A protein surface that mixes greasy patches, charged side chains and exposed backbone sets a hard problem for a small binder. The greasy parts reward nonpolar side chains, the charges reward opposite charges, and the backbone rewards polar groups that can form hydrogen bonds. One short stretch of binder must often serve all three. The target here is an NADH-dependent flavin reductase from Actinomycetes, an enzyme of the kind that uses NADH to reduce flavins. The binder is an 87-residue miniprotein.

Target sequence: MAAEVTPEEFRNAMARFPSGVVVVTASCEDDTPRGFTASSFCSVSLEPPLVLVCLADAADSSAVFARCDHFAVSVLAPEHQPLALLFATKGADKFSDALLQPSPFGLPTVREAPVQLDCAAYARYPAGDHTILIGRVTGVRLGEGSPMVYCEREFRRLC

Starting binder sequence: SEVALSPAERRALRILEYMFDGGFDPDRQEADPPGSEDASPEVMAEVSRLLRDLYRSIRTGSNAGMSPADSQIVDRLRELHDRLMSR

A model of the two together, with the target as the first chain:
Amino acid sequence: MAAEVTPEEFRNAMARFPSGVVVVTASCEDDTPRGFTASSFCSVSLEPPLVLVCLADAADSSAVFARCDHFAVSVLAPEHQPLALLFATKGADKFSDALLQPSPFGLPTVREAPVQLDCAAYARYPAGDHTILIGRVTGVRLGEGSPMVYCEREFRRLC
Amino acid sequence: SEVALSPAERRALRILEYMFDGGFDPDRQEADPPGSEDASPEVMAEVSRLLRDLYRSIRTGSNAGMSPADSQIVDRLRELHDRLMSR
């Protein structure tokens, strides 16, 4: 038996798993911000408080996130869907127009996100065509909005 | 279930379902999609601006659903998307 799971079969299977959507942001040493959209976010540890997110090695942002000491995670609400699309788009101008607000630690975060996390980079692990970026959570802010759900390649309501 | 959504969330959902039903993939993460290597910087700048404008419109608009301005933004985004995907 030599059959392989195709990328399309794999994506179809993963699309059946409901997830949240996050925007992850960091700054270069020259204060130039970078950011990306991901659904591959989860908690890792309580003590210390760790989260992970997976970043494609082919992403324009990968070099910044390979070296950054800090990053921020914003869990999105449905009203943030245009930002989710923007931060998933190669070559997009993500940071004009002051759409984001600085965290207390100077990183861009999504305004009124249900959850904002400040992270210190903790570890990085290559895994296939992605890197698992682990962050130690150093700050938490909770907003009033409901989180967005992504399932079957569509945005879904919680009910 | 729709009762649980805020007016802004409902507006955003309806606009995006209209515009991108079945087309969004958050795991793309800025990777080069098939056929995108020929996209001009001018087209990508316009896509960026339209998405930023749409977000601002959703955040500041009424709860009456999609406005004429939102519809124009969505139509322009659909046109650009179709051109990029037809290459």

The greasy part of the target's site centres on Pro82, Leu85, Leu86 and Ala88. Around it lie the acids Asp93, Asp97 and Glu112 and the bases Arg11, Lys90 and Lys94, while the backbone of Cys54, Ala56, Asp60 and Ser61 is open to hydrogen bonds. The starting binder meets this surface with helix 1, a long loop (roughly residues 24 to 33) and helix 2, with helix 3 at the edge. Both the structures and the effects on binding described here come from computation, not from experiment, so each one is a forecast. Each design below is compared with the parent, the best design so far.

The first design carries M19Q, on helix 1. It is expected to enhance affinity greatly, and becomes the parent. The binder's Met19 has no steady partner on the target, and Gln19 only grazes the target's Leu85. A polar side chain may simply suit a spot with so little greasy contact, but the contacts don't explain so large a gain.

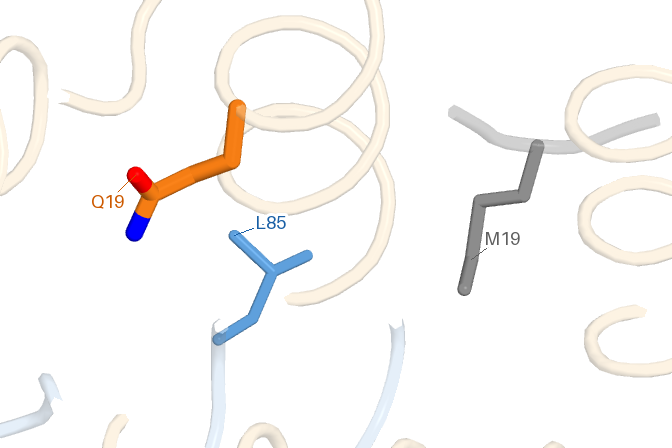
Close-up of M19Q, with the old side chain in gray, the new one in orange and the target's Leu85 in blue. Only one of the repeated predictions is pictured each time, with dashes for its possible hydrogen bonds; a bond that most other predictions lack is treated as absent in the text.

Next comes F20Y, one position along helix 1. It is expected to leave affinity about the same, so the parent stays. Phe20 rests against the target's Gln81 and Leu85, and Tyr20 does likewise. The two side chains share an aromatic ring, which probably explains why little changes.

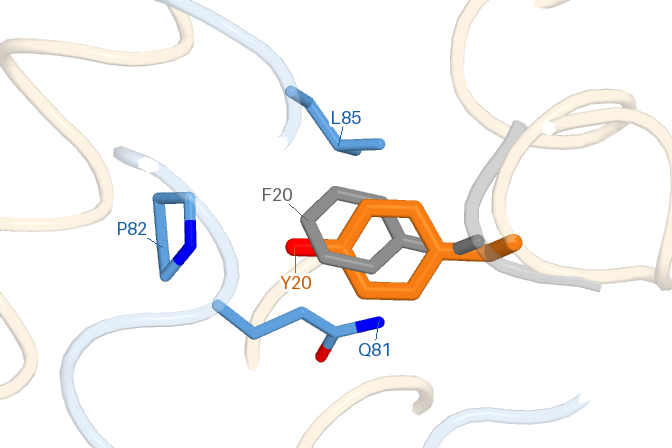
Close-up of F20Y beside the target's Gln81, Pro82 and Leu85.

The next design pairs E30D, in the long loop, with M85L, on helix 3. Together they are expected to reduce affinity greatly, and the parent is kept. Glu30 forms hydrogen bonds to the target's Ser61 and to the backbone of Asp60 and Ser61. Asp30 loses these, though it keeps its salt bridge to Lys94 and its backbone pairing with Ala88. Met85 touches Pro78, Gln81, Met148, Phe155 and Arg156, whereas Leu85 of the binder holds none of them steadily. Asp is one carbon shorter than Glu, which may cost it reach, but the two edits can't be separated.

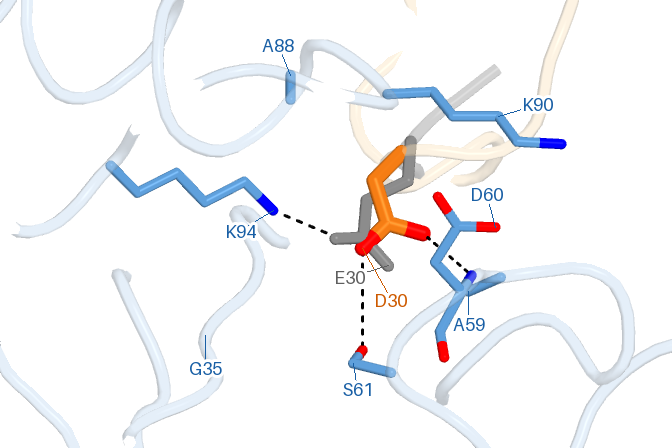
Close-up of E30D near the target's Gly35, Ala59, Asp60, Ser61, Ala88, Lys90 and Lys94.

Q29R changes the loop residue just before Glu30. It is expected to reduce affinity greatly, so the parent does not change. Gln29 forms hydrogen bonds to the backbone of the target's Cys54 and Ala56 and to His130, and lies against Leu55. Arg29 gives all of that up for a glancing touch on Ala59 and Ala88. Arg is larger and charged, and probably does not fit where the neutral Gln did. As the only edit, it carries the whole predicted loss.

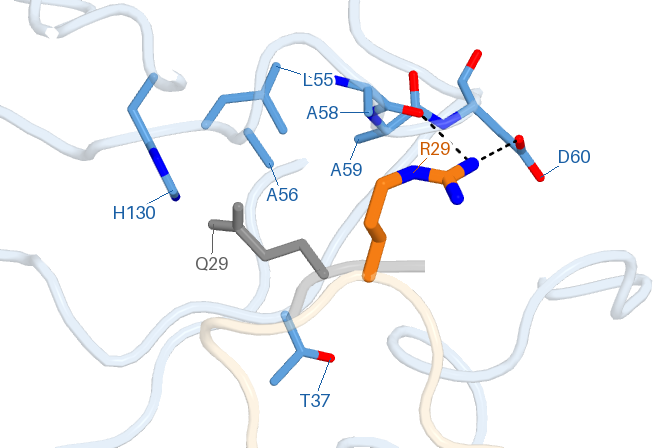
Close-up of Q29R near the target's Thr37, Leu55, Ala56, Ala58, Ala59, Asp60 and His130.

A group of four follows: F20L+G22F on and just after helix 1, S48V on helix 2 and R87L at the binder's tail. The group is expected to reduce affinity greatly, and the parent remains. Leu20 keeps Phe20's contacts with Gln81 and Leu85. Phe22, like Gly22, only brushes the target's Arg153. Val48 trades Ala92 for Leu86, and Leu87 grazes Arg157 where Arg87 grazed Glu154 and Arg156. Elsewhere, the binder's Arg52 loses its salt bridge to Asp97, and that lost charge pair may contribute. No single edit can be blamed.

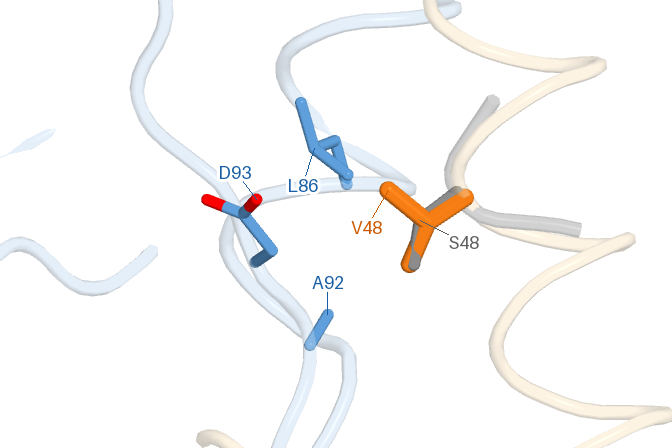
Close-up of S48V near the target's Leu86, Ala92 and Asp93.

R28K+D32K places two lysines in the long loop. The pair is expected to enhance affinity, and becomes the parent. Neither position does much before or after: Arg28 has no steady partner and Lys28 just reaches Ala88, while residue 32 only skims the target's Lys90 as either Asp or Lys. Swapping an acid for a base beside a lysine would not normally look helpful, so the direct contacts don't explain the gain. Nearby, Gln29 adds a hydrogen bond to the backbone of Thr37, and Glu30 reaches Phe36.

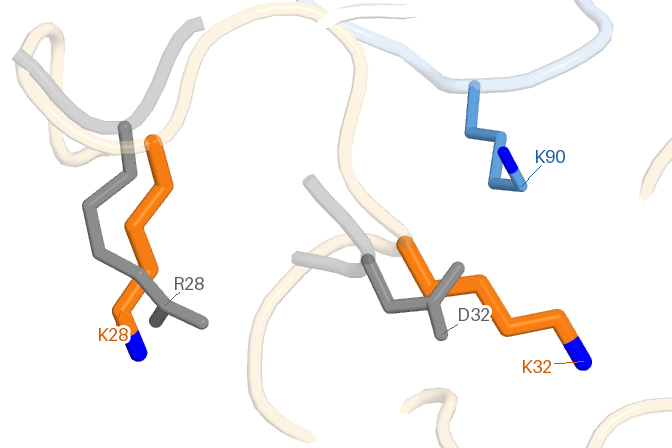
Close-up of R28K and D32K near the target's Lys90.

The next design combines G22Q, S48L+L51W on helix 2 and H81T on helix 3. It is expected to reduce affinity greatly, and the parent holds. In the parent, Ser48 touches Ala92, Leu51 covers Pro82, Leu85 and Leu86, His81 bonds to Gln81, and Gly22 barely meets Arg153. The model cannot place the variant reliably, so its new contacts are unknown. Trp51 may be too bulky for the space Leu51 fills, but the edits were made together.

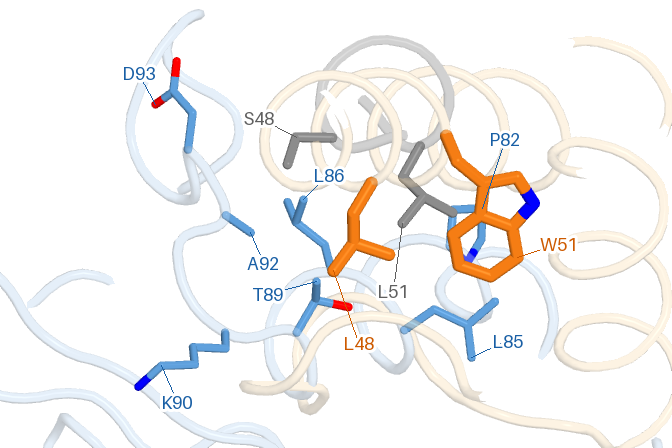
Close-up of S48L and L51W, the variant laid onto the parent's pose, near the target's Pro82, Leu85, Leu86, Thr89, Lys90, Ala92 and Asp93.

F24L+D25N+Q29E, all in the long loop, join I58F on helix 2. This design is expected to reduce affinity greatly, leaving the parent in place. Phe24 lies among Leu85, Ala88, Tyr150 and Phe155 of the target, and its backbone bonds to Tyr150. Asp25 forms a salt bridge with Arg11, Gln29 makes its hydrogen bonds, and Ile58 sits on Glu79 and Pro82. No dependable pose emerges for the variant. Asn25 is neutral and cannot keep the charge pair with Arg11, which is one plausible cost among four.

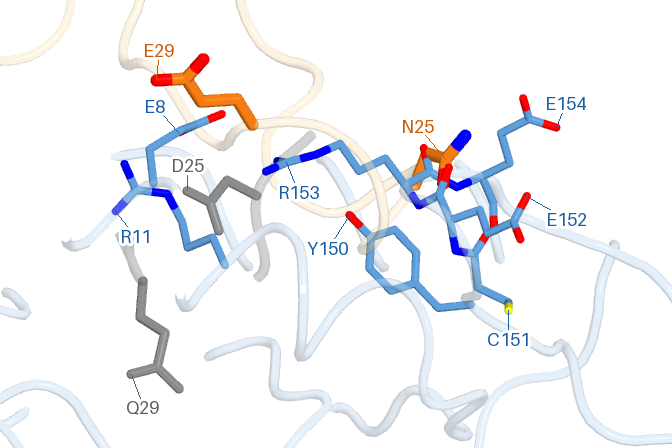
Close-up of D25N and Q29E, the variant laid onto the parent's pose, near the target's Glu8, Arg11, Tyr150, Cys151, Glu152, Arg153 and Glu154.

Another group joins P26A+E30D+A31V in the loop with R56L on helix 2. It is expected to reduce affinity greatly, and the parent stands. Pro26 rests on Ser39 and Tyr150, Glu30 has its hydrogen bonds and its salt bridge to Lys94, Ala31 pairs backbone to backbone with Ala88 and Lys90, and Arg56 forms a salt bridge with Asp97. The variant's placement is too uncertain to read. Leu56 has no charge to offer Asp97, a likely loss, though its share is unknown.

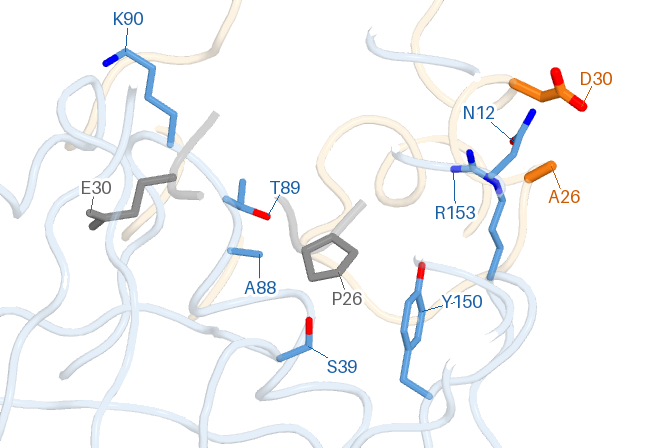
Close-up of P26A and E30D, the variant laid onto the parent's pose, near the target's Asn12, Ser39, Ala88, Thr89, Lys90, Tyr150 and Arg153.

F20L+L51K edits helix 1 and helix 2. The design is expected to reduce affinity greatly, so the parent is unchanged. Phe20 lies on Gln81 and Leu85, and Leu51 on Pro82, Leu85 and Leu86. The variant has no pose that can be trusted. Lys51 would bring a charge to a nonpolar patch, which may be the larger problem, but F20L was changed too.

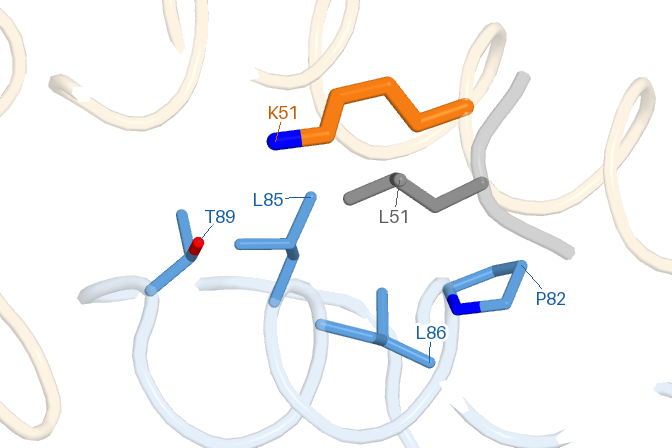
Close-up of L51K, the variant laid onto the parent's pose, near the target's Pro82, Leu85, Leu86 and Thr89.

D27Y, in the long loop, stands alone. It is expected to make no real difference to affinity, and the parent stays. Asp27 barely reaches the target's His130, while Tyr27 lies against Phe10, Arg11 and His130. In exchange, Pro26 lets go of Ser39 and Gln29 loses its bond to the backbone of Thr37. The new aromatic contacts may be offset by these losses.

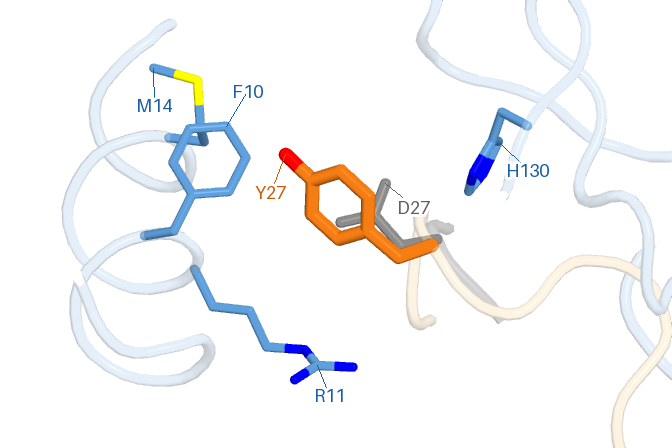
Close-up of D27Y near the target's Phe10, Arg11, Met14 and His130.

P26A+D27P alters the same stretch of loop. It is expected to reduce affinity greatly, and is not carried forward. Pro26 touches Ser39 and Tyr150, and Asp27 hardly touches His130. The modelled pose is again unreliable. Moving the rigid proline one place along may disturb the loop's shape, though neither edit is tested alone.

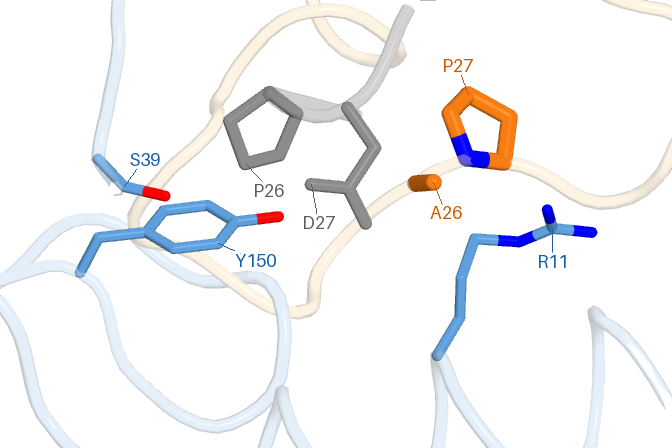
Close-up of P26A and D27P, the variant laid onto the parent's pose, near the target's Arg11, Ser39 and Tyr150.

P26V+Q29W in the loop are combined with S48A+R52E on helix 2. The design is expected to reduce affinity greatly, and the parent persists. Pro26, Gln29 and Ser48 have the contacts already described, and Arg52 forms salt bridges with the target's Asp93 and Asp97. With the variant, the model settles on no clear arrangement. Glu52 would face those two acids with a like charge, a probable source of repulsion, but three other edits share the result.

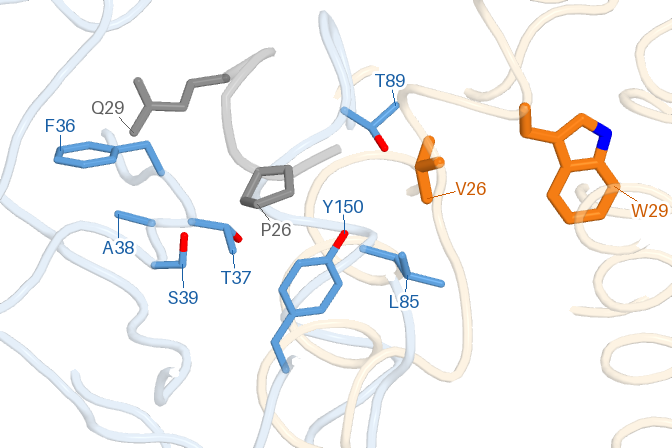
Close-up of P26V and Q29W, the variant laid onto the parent's pose, near the target's Phe36, Thr37, Ala38, Ser39, Leu85, Thr89 and Tyr150.

A31F, in the loop, comes with L54W, on helix 2. Together they are expected to reduce affinity, and the parent is retained. Phe31 gains contact with Leu85 and Ala88 but keeps only one of Ala31's two backbone pairings, losing the one to Lys90. Trp54 stays on Pro82, as Leu54 did. Meanwhile Phe20 loses Gln81 and Leu85, and Phe24 loses Tyr150. The large ring at position 31 may crowd its neighbours, though L54W could also play a part.

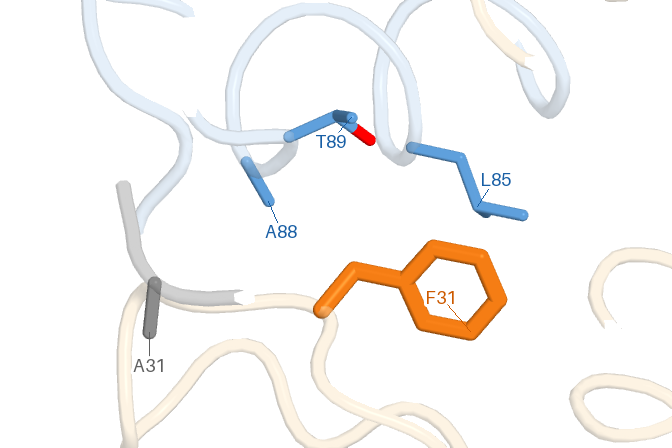
Close-up of A31F, the old binder laid onto the new pose, near the target's Leu85, Ala88 and Thr89.

D27Y returns, now with L54A+Y55A on helix 2 and L84Q on helix 3. The set is expected to enhance affinity, and becomes the parent. Tyr27 again meets Phe10, Arg11 and His130. Ala54 still touches Pro82, and Ala55 keeps Pro82 and Leu83, gives up His80 and adds Leu99. Leu84 merely grazes Gln81 and Phe155, whereas Gln84 forms hydrogen bonds to Gln81 and to the backbone of Phe155. Those bonds, which a leucine side chain cannot make, may help. D27Y alone changed little, but the other three are not isolated.

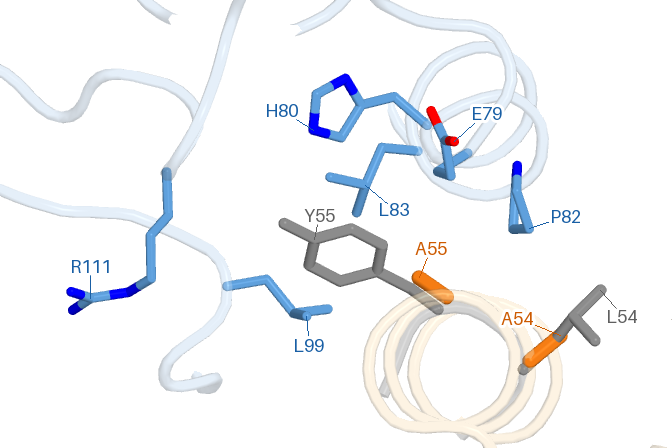
Close-up of L54A and Y55A near the target's Glu79, His80, Pro82, Leu83, Leu99 and Arg111.

Q19W revisits helix 1. It is expected to keep affinity about level, so the parent stays. Gln19 touches Leu85 and bonds to the target's Thr89. Trp19 does both and adds Ala88. The extra nonpolar contact appears to bring no clear benefit.

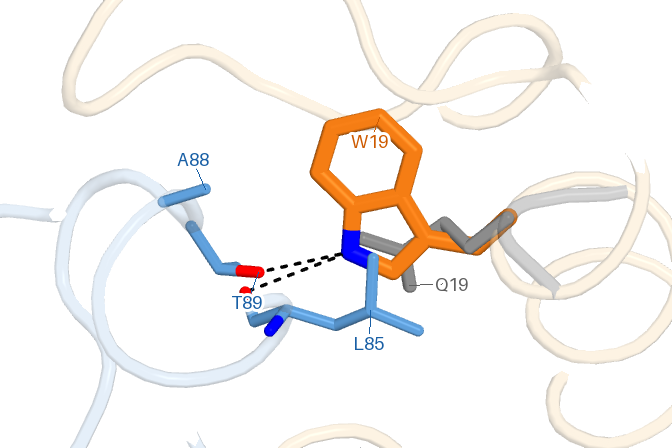
Close-up of Q19W near the target's Leu85, Ala88 and Thr89.

I58L is a single edit on helix 2. It is expected to leave affinity essentially unchanged, and the parent remains. Ile58 and Leu58 both sit on Glu79 and Pro82. They are equal in size and equally nonpolar, which probably accounts for the tie.

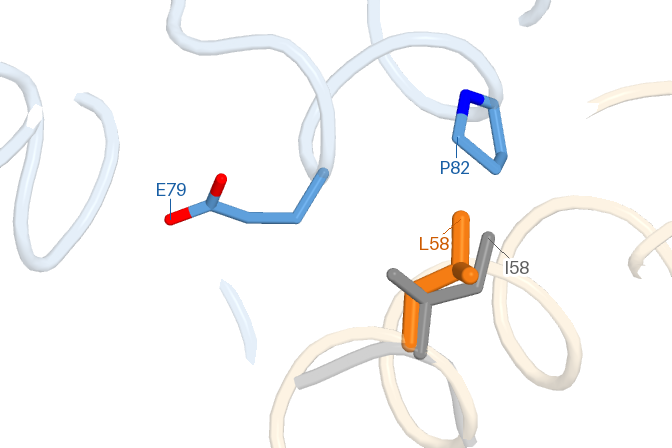
Close-up of I58L near the target's Glu79 and Pro82.

A54L+Q84A touches helix 2 and helix 3. The pair is expected to reduce affinity greatly, and the parent is kept. Leu54 still rests on Pro82, but Ala84 has no steady contact, so the hydrogen bonds to Gln81 and the backbone of Phe155 are gone. Gln19 also loses Leu85 and Thr89. Alanine's side chain cannot form hydrogen bonds, which may explain part of the drop, although A54L came with it.

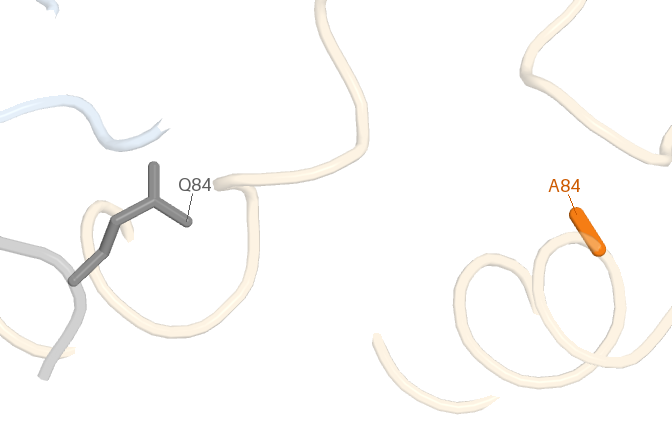
Close-up of Q84A, the old binder laid onto the new pose, with no target residue close enough to be drawn.

The best design is therefore the one that added D27Y+L54A+Y55A+L84Q to the earlier M19Q and R28K+D32K. Against the starting binder, it is expected to enhance affinity greatly.

Final binder sequence: SEVALSPAERRALRILEYQFDGGFDPYKQEAKPPGSEDASPEVMAEVSRLLRDAARSIRTGSNAGMSPADSQIVDRLRELHDRQMSR

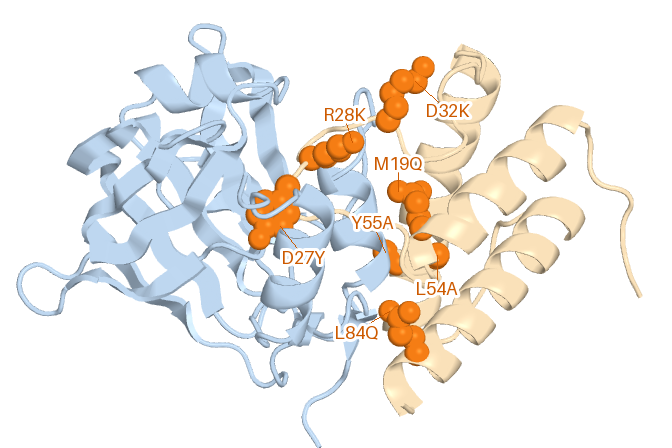
The whole final complex, with the target in pale blue, the binder in pale orange and the side chains that differ from the start as orange spheres.

What does this target want from a binder? The predictions favor a long loop that is polar where it meets backbone. Gln29 is the clearest case: Arg there is predicted to be costly on its own, and Glu and Trp appear only in groups that fared badly. Glu30 seems worth keeping at full length, since both groups with Asp30 lost, though neither isolates it. Phe24, Asp25 and Pro26 make fitting contacts, and every group that changed them did poorly. Position 27 accepts Tyr, while Ala31 is best left small, with the same doubt about grouped edits.

On helix 2, the predictions favor a nonpolar residue of moderate size at 51, facing Pro82, Leu85 and Leu86, and either Ile or Leu at 58. Arg52 and Arg56 suit the target's acids, so their positive charge is worth preserving. Small alanines at 54 and 55 belong to the best design, but their own effect is unproven. On helix 1, Gln19 is preferred to Met, with Trp about equal to Gln, and position 20 takes Phe or Tyr equally. On helix 3, Gln84 looks useful for its hydrogen bonds. The things to avoid are charge against the greasy patch, acids facing Asp93 and Asp97, and bulk or lost polarity where the loop meets the target's backbone.